# Nanobody design against a RelE/ParE family toxin

An aspartate on one of the target's strands stood out in this site, ringed by positively charged side chains from the starting nanobody's CDR2. The target was a RelE/ParE family toxin from a type II toxin-antitoxin system of Bacteroidia. Every structure and every shift in binding described here was predicted, and none was measured.

Target sequence: MSGFVLKEIEEIKGSKYDFYKLEIDGNCAFDEFENKICSNKQHLSEFTTLLSYAQHYANGERIPDKKLKPIYLKIKDVSTFEFRSKHLRIYFFCTSSNPDRIIALCGYKNRQKSDISSLTSIVKRYLID

Starting nanobody: QVQLQESGGGLVQAGGSLTLSCAVSGLVSSIKVMGWFRQAPGKEREFVAAIKARRGRTYYTDSVKGRFTISRDNAKNTVFLQMNSLKPEDTAVYYCAAVVELYRFRYDNPSSYDYWGQGTQVTVSS

Predicted complex (target, then binder):
């Protein structure tokens, strides 16, 4: 049985919404991407900015439409979103049965089509037993 | 490793109030979420309310919003359910439950809760 576990994110604390990162069988896409960005540092400032958007969102503050967009995955009872910067994306979702915000995947803009396909698979697997 | 014991149930007239308590013992620091469920005769166990351990955020089923309040006393390791404006349809056995790991976690799914109390009867007469 695949282990889909929600882990708290130290960098994102808010009064209105809780964010979690998704760990699948011990592997966490958020942590892997964060480590890559911190090691390379090329897009570190952008990644920090995306985390600040998540922090503001978690406090219930409005995020400009160009920085936060919904994604339609055609999955019933799921709302999926992306935080956006010039080169980076953070993908998260919520379900009707758990309104918390779950970061499932992070990536580069130029891989977005592939990443959205992966995101769709992750969300579908999360919903089934 | 976690034990839960409910108390405070009883008979009350419609419109009345009642406070349920859940005493928590064992490895209390491992608990991520505390919840209340209820089960009426001939019905499935249903979600009532939940409270997160870390930030105290609360969740309620629609039928109890505005009438019921879940809260915690960390010093006493006790979770409460304050029930006001009680209706006959609130009659049920009420269960306290706890989540230690958020595995495919859903607030309204009994299968997400790792530990359960024995239940306390609440009867609301018309």
């Amino acid at each position: 049985m695949s282990g889909f576990v929600l882990k708290e994110i130290e960098e994102i604390k808010g009064s209105k919404y809780d964010f979690y990162k998704l760990e699948i069988d011990g592997n966490c896409a958020f942590d892997e991407f964060e480590n890559k960005i911190c090691s390379n540092k090329q897009h570190l400032s952008e990644f920090t900015t995306l985390l600040s958007y998540a922090q503001h969102y978690a406090n219930g503050e409005r995020i400009p439409d160009k920085k936060l967009k919904p994604i339609y995955l055609k999955i019933k009872d799921v709302s999926t979103f992306e935080f956006r910067s010039k080169h980076l994306r953070i993908y998260f979702f919520c379900t009707s049965s758990n309104p918390d915000r779950i970061i499932a995947l992070c990536g580069y803009k130029n891989r977005q089509k592939s990443d959205i396909s992966s995101l769709t698979s992750i969300v579908k697997r999360y919903l089934i037993d | 490793q976690v034990q839960l014991q409910e108390s405070g149930g009883g008979l009350v007239q419609a419109g009345g109030s009642l406070t349920l308590s859940c005493a928590v013992s064992g490895l209390v620091s491992s608990i991520k979420v505390m919840g209340w469920f209820r089960q009426a005769p001939g019905k499935e166990r249903e979600f009532v309310a939940a409270i997160k351990a870390r930030r105290g955020r609360t969740y309620y089923t629609d039928s109890v919003k505005g009438r019921f309040t879940i809260s915690r006393d960390n010093a006493k390791n006790t979770v409460f359910l304050q029930m006001n404006s009680l209706k006959p349809e609130d009659t049920a056995v009420y269960y306290c439950a706890a989540v230690v790991e958020l595995y495919r976690f859903r607030y309204d799914n009994p299968s997400s809760y790792d530990y359960w109390g024995q239940g306390t009867q609440v009867t609301v007469s018309s």

Residues are numbered sequentially along each chain, with no antibody scheme. The aspartate, target D18, formed salt bridges with binder K52, R55 and R57. In CDR3, binder L102 and R104 made backbone hydrogen bonds with target strand residues L6 and F4. Each trial changed the reference, meaning the best design so far, and was compared with it.

Trial 1. V99A, in CDR3, gave a better predicted binder and became the reference. Neither valine nor alanine made steady contact with the target, and binder R104 lost its hydrogen bond to the backbone of target Y126. The contacts did not explain the gain.

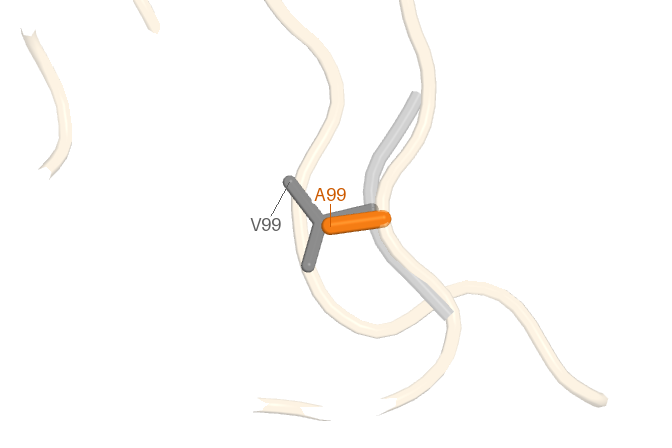
V99A, with no target residue near enough to draw; close-ups show the old side chain in gray, the new one in orange and any target residues in blue. Each close-up shows one of several predicted models, with close polar atoms joined by dashes; the description keeps to bonds found in a majority of the models.

Trial 2. With Y103P, in CDR3, computed binding went down sharply, and the change was dropped. The tyrosine had only grazed target M1, F4 and V5, while the proline's backbone hydrogen-bonded to target N98. On either side, binder L102 and R104 lost their backbone pairing with target L6 and F4. Proline restricts backbone geometry and may have pulled the loop away from that strand.

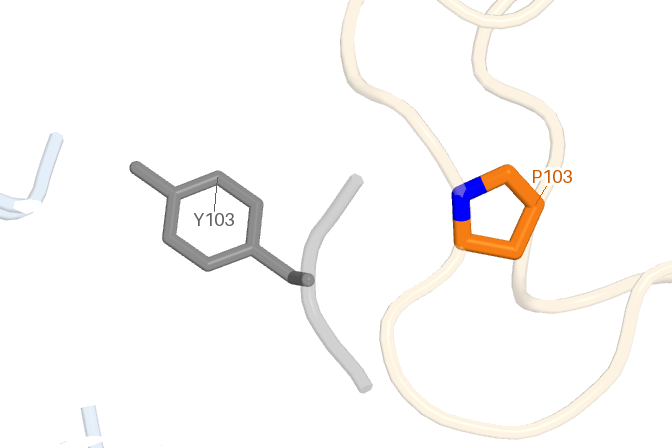
Y103P, with the old binder laid onto the new pose and no target residue near enough to draw.

Trial 3. S30D/A53M/Y103P/S112T, spanning all three CDRs, had a positive predicted effect and became the reference. Binder positions 30, 53 and 112 had no lasting target contact before or after. P103 again bonded to target N98, and the strand pairing was again lost, so that loss alone could not explain trial 2. This time binder R104 also made a backbone hydrogen bond to N98, and binder R55 gained a salt bridge with target E8, although binder Y59 lost its hydrogen bond to target D100. The accompanying changes may have helped accommodate the proline, but none was tested alone.

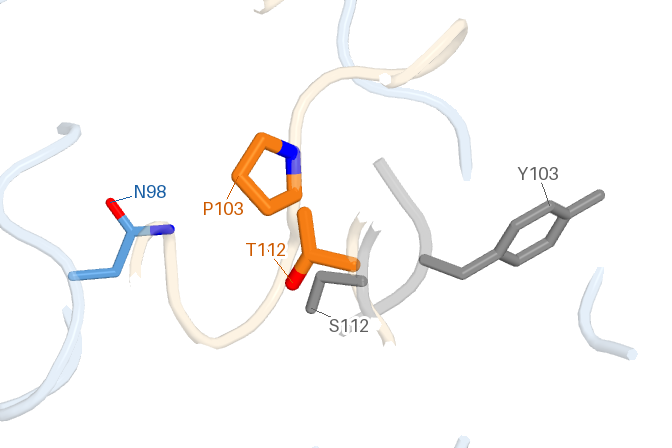
Y103P and S112T with target N98, the old binder laid onto the new pose.

Trial 4. L102I/P110E, both in CDR3, raised computed binding and was carried forward as the reference. Isoleucine lay against target L6 and Y20 as leucine had, keeping a nonpolar side chain on a hydrophobic patch. Binder position 110 made no steady contact in either form. Elsewhere, binder R55 settled against target K13 and gave up its salt bridge with D18. Either change could have supplied the gain.

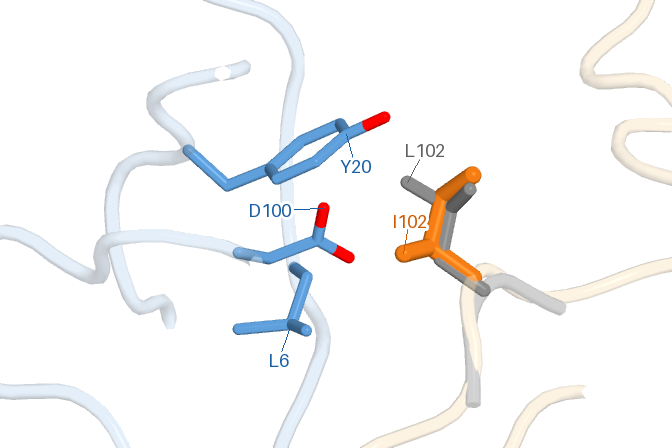
L102I with target L6, Y20 and D100.

Trial 5. R104Q, in CDR3, made a much poorer predicted binder and was not kept. Glutamine preserved arginine's contacts with target F4 and Y126 and added a hydrogen bond to S2, but the salt bridge with target D129 became a hydrogen bond. The backbone bonds from binder positions 103 to 105 to target N98 and S97 also disappeared. Arginine's charge and reach probably helped seat this whole stretch of the loop.

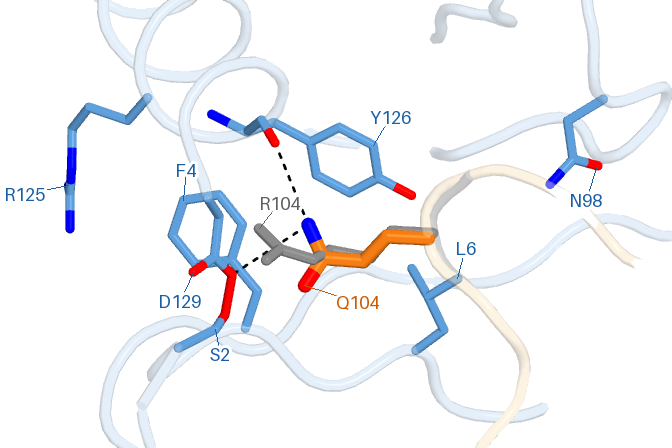
R104Q with target S2, F4, L6, N98, R125, Y126 and D129.

Trial 6. The predicted effect of I102L/P103I, in CDR3, was strongly negative, so the reference stood. Binder I102 had rested on target L6 and Y20, and P103 had bonded to target N98. The variant could not be placed reliably, leaving its contacts unknown. Since leucine had already served at position 102 beside the proline, removing the proline was the likelier cause.

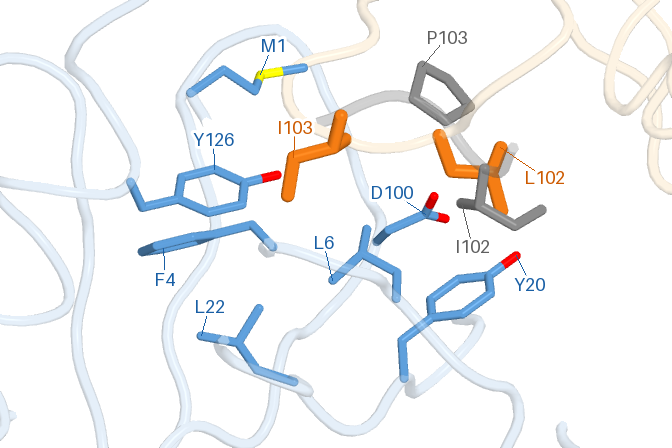
P103I and I102L with target M1, F4, L6, Y20, L22, D100 and Y126.

Trial 7. P103N on its own sent computed binding far down and was discarded. No dependable pose emerged to show what became of the bond to target N98. That bond used the binder's backbone, which asparagine could also offer, so proline's value in this reference may have been the shape it imposed on CDR3.

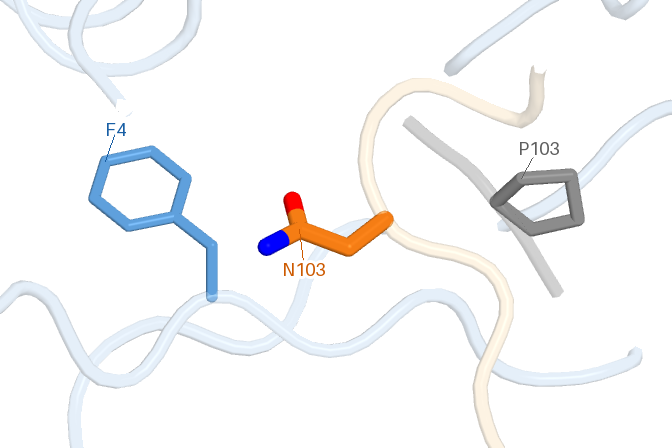
P103N with target F4, the variant laid onto the earlier design's pose.

Trial 8. R54I/R55I/F105S/Y107L was a far poorer predicted binder, and the reference was retained. In CDR2, binder R54 and R55 had formed salt bridges with target E10 and E8 respectively, and R55 had hydrogen-bonded to the backbone of target I9 and I12. The isoleucines offered only packing, at position 54 against target E8 and at 55 against D18 and Y20. In CDR3, serine made a backbone bond to target N98 but lacked phenylalanine's contacts with S97, L127 and D129, while leucine lost tyrosine's hold on target D100. Removing polar partners from an acidic surface plausibly hurt, though no single change could be blamed.

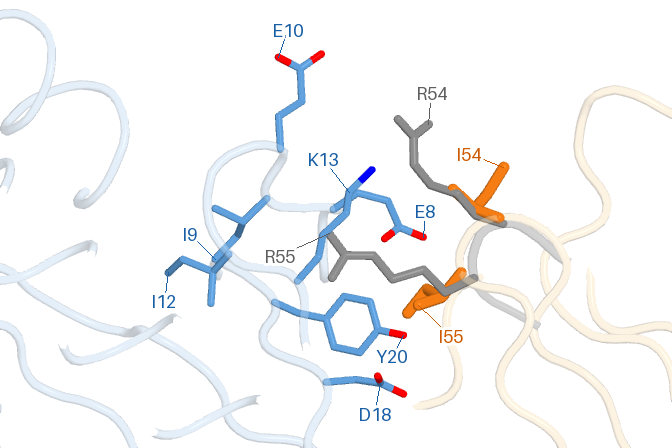
R55I and R54I with target E8, I9, E10, I12, K13, D18 and Y20.

Trial 9. R55T/R57I/Y59D/I102V had a large negative predicted effect and was set aside. Binder T55 hydrogen-bonded to target D18 but lost arginine's links to E8, I9, I12 and K13. Binder I57 lay along target S15, K16 and Y17, without R57's salt bridge to D18 or its hydrogen bonds to the backbone of G14, S15 and K16. Binder D59 lost tyrosine's contact with target P99, whereas binder V102 still met target L6 and Y20. The losses pointed toward the CDR2 changes without separating them.

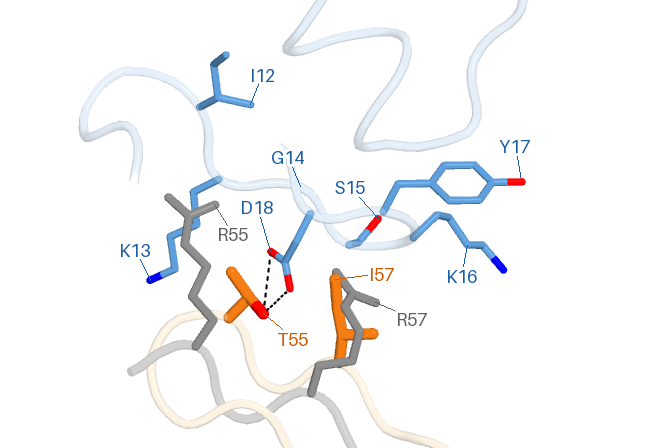
R57I and R55T with target I12, K13, G14, S15, K16, Y17 and D18.

Trial 10. Under K52R/R57M/R104M/Y107H, computed binding fell steeply, and none of the changes was kept. In the reference, binder K52 had bridged target D18 and D100, while binder R57, R104 and Y107 had engaged target D18, D129 and D100 respectively. The variant's placement was too uncertain to yield contacts. Methionine cannot form salt bridges, so lost charge at positions 57 and 104 was one possible cause.

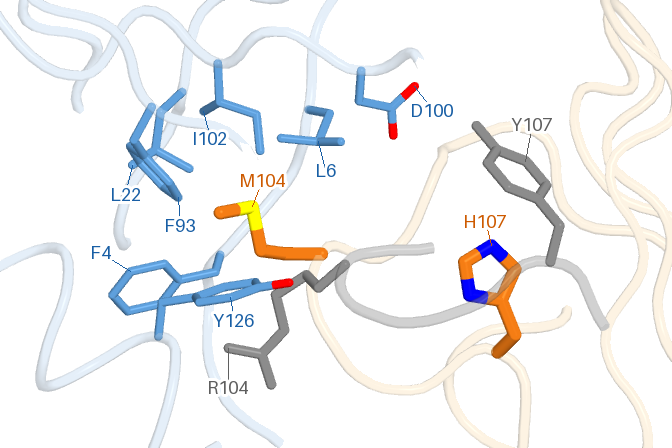
R104M and Y107H with target F4, L6, L22, F93, D100, I102 and Y126.

Trial 11. R57Y, in CDR2, produced a much poorer predicted binder and was rejected. Tyrosine still lay along the same target loop and hydrogen-bonded to the backbone of G14 and Y17. It lacked arginine's bonds to target S15 and K16 and the salt bridge with D18, and a renewed bridge from binder R55 to D18 did not compensate. This suggested that the loop needed arginine's combination of positive charge and hydrogen-bond donors.

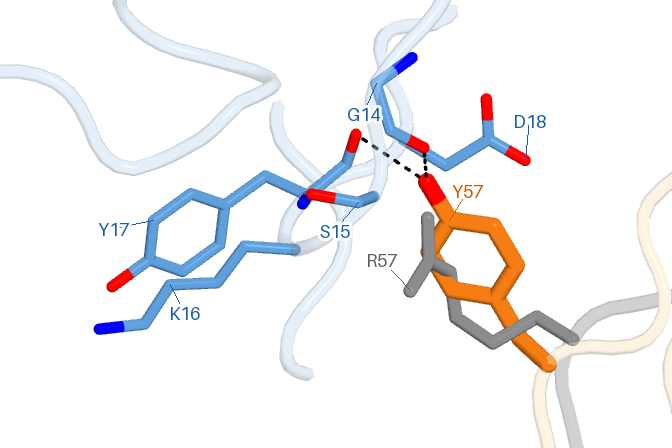
R57Y with target G14, S15, K16, Y17 and D18.

Trial 12. R54Y, in CDR2, left computed binding essentially unchanged, and the reference kept its arginine. Tyrosine leaned on target E8 as arginine had, but the salt bridge with target E10 was gone. That bridge apparently added little, or tyrosine's packing made up for it.

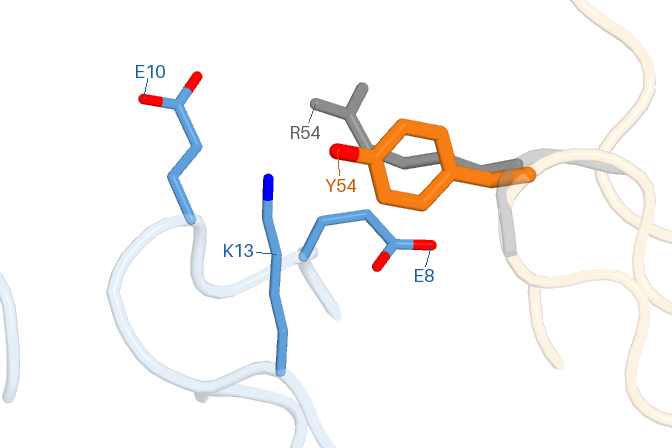
R54Y with target E8, E10 and K13.

Trial 13. For R57E/Y107R the predicted effect was strongly negative, and the reference stayed. Binder R57 had held the target from G14 to D18, and binder Y107 had bonded to target D100, but the variant had no trustworthy pose for comparison. Glutamate would be expected to repel D18 and could not donate hydrogen bonds to backbone carbonyls. That reading agreed with trial 11, although Y107R may also have contributed.

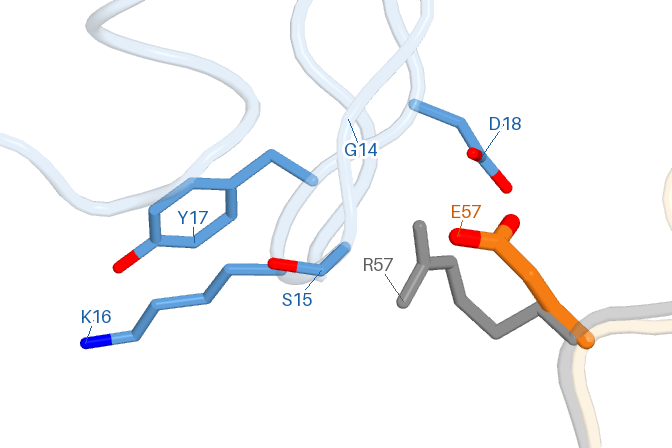
R57E with target G14, S15, K16, Y17 and D18, the variant laid onto the earlier design's pose.

Trial 14. R106Q, in CDR3, lowered computed binding and was not adopted. Arginine had rested against target S97, whereas glutamine only brushed S97 and N98. Next door, binder F105 lost its backbone bond to target S97 and its contact with D129, while gaining one with Y126. The arginine may have helped position its neighbour.

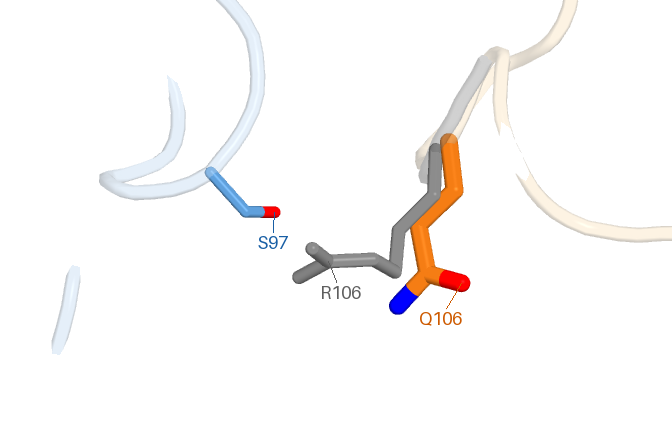
R106Q with target S97.

Trial 15. Y59L/P103F, in CDR2 and CDR3, was a far poorer predicted binder and did not replace the reference. Binder Y59 had touched target P99, and binder P103 had bonded to target N98. As in the other trials that removed this proline, no reliable pose was found. A change in loop shape was again plausible, but the share of Y59L was unknown.

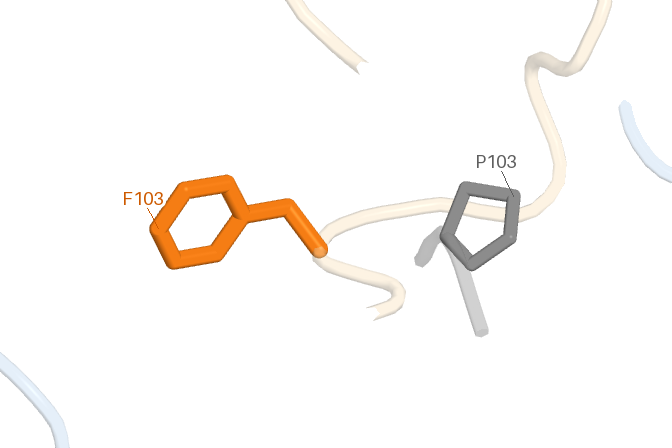
P103F, with the variant laid onto the earlier design's pose and no target residue near enough to draw.

The best design overall was the reference from trial 4, carrying S30D/A53M/V99A/L102I/Y103P/P110E/S112T. It was a far better predicted binder than the start, with a confidently modelled interface.

Final nanobody: QVQLQESGGGLVQAGGSLTLSCAVSGLVSDIKVMGWFRQAPGKEREFVAAIKMRRGRTYYTDSVKGRFTISRDNAKNTVFLQMNSLKPEDTAVYYCAAAVEIPRFRYDNESTYDYWGQGTQVTVSS

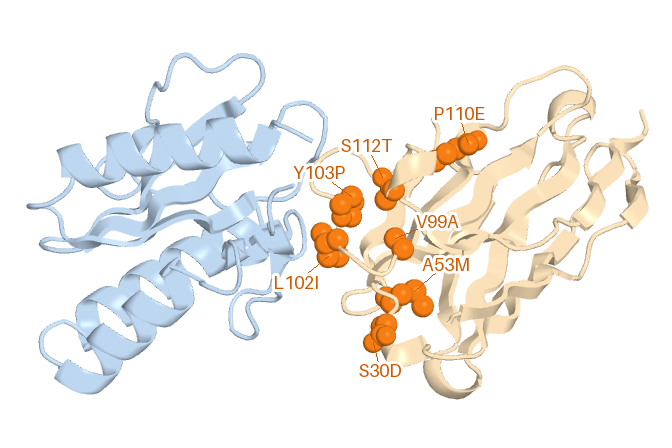
The whole final complex, with the target in pale blue, the binder in pale orange and side chains that differ from the start as orange spheres.

Against this target, the predictions favored a positively charged CDR2. Arginine at binder position 57 paired with target D18 and the loop backbone before it. Binder K52 bridged target D18 and D100, R55 reached target E8, and Y59 covered target P99, though none of these was tested alone. Binder position 54 tolerated tyrosine.

In CDR3, the predictions favored an aliphatic side chain at 102 over target L6 and Y20, arginine at 104 for target F4, Y126 and D129, and arginine at 106 beside target S97. Binder F105 and Y107 added aromatic contacts with target L127 and D100 respectively, with their separate worth untested. Proline at 103 was favored only in the company of other changes. The changes to avoid, by these predictions, were removing the arginine at 57, 104 or, less severely, 106, and replacing that proline once its companions were in place.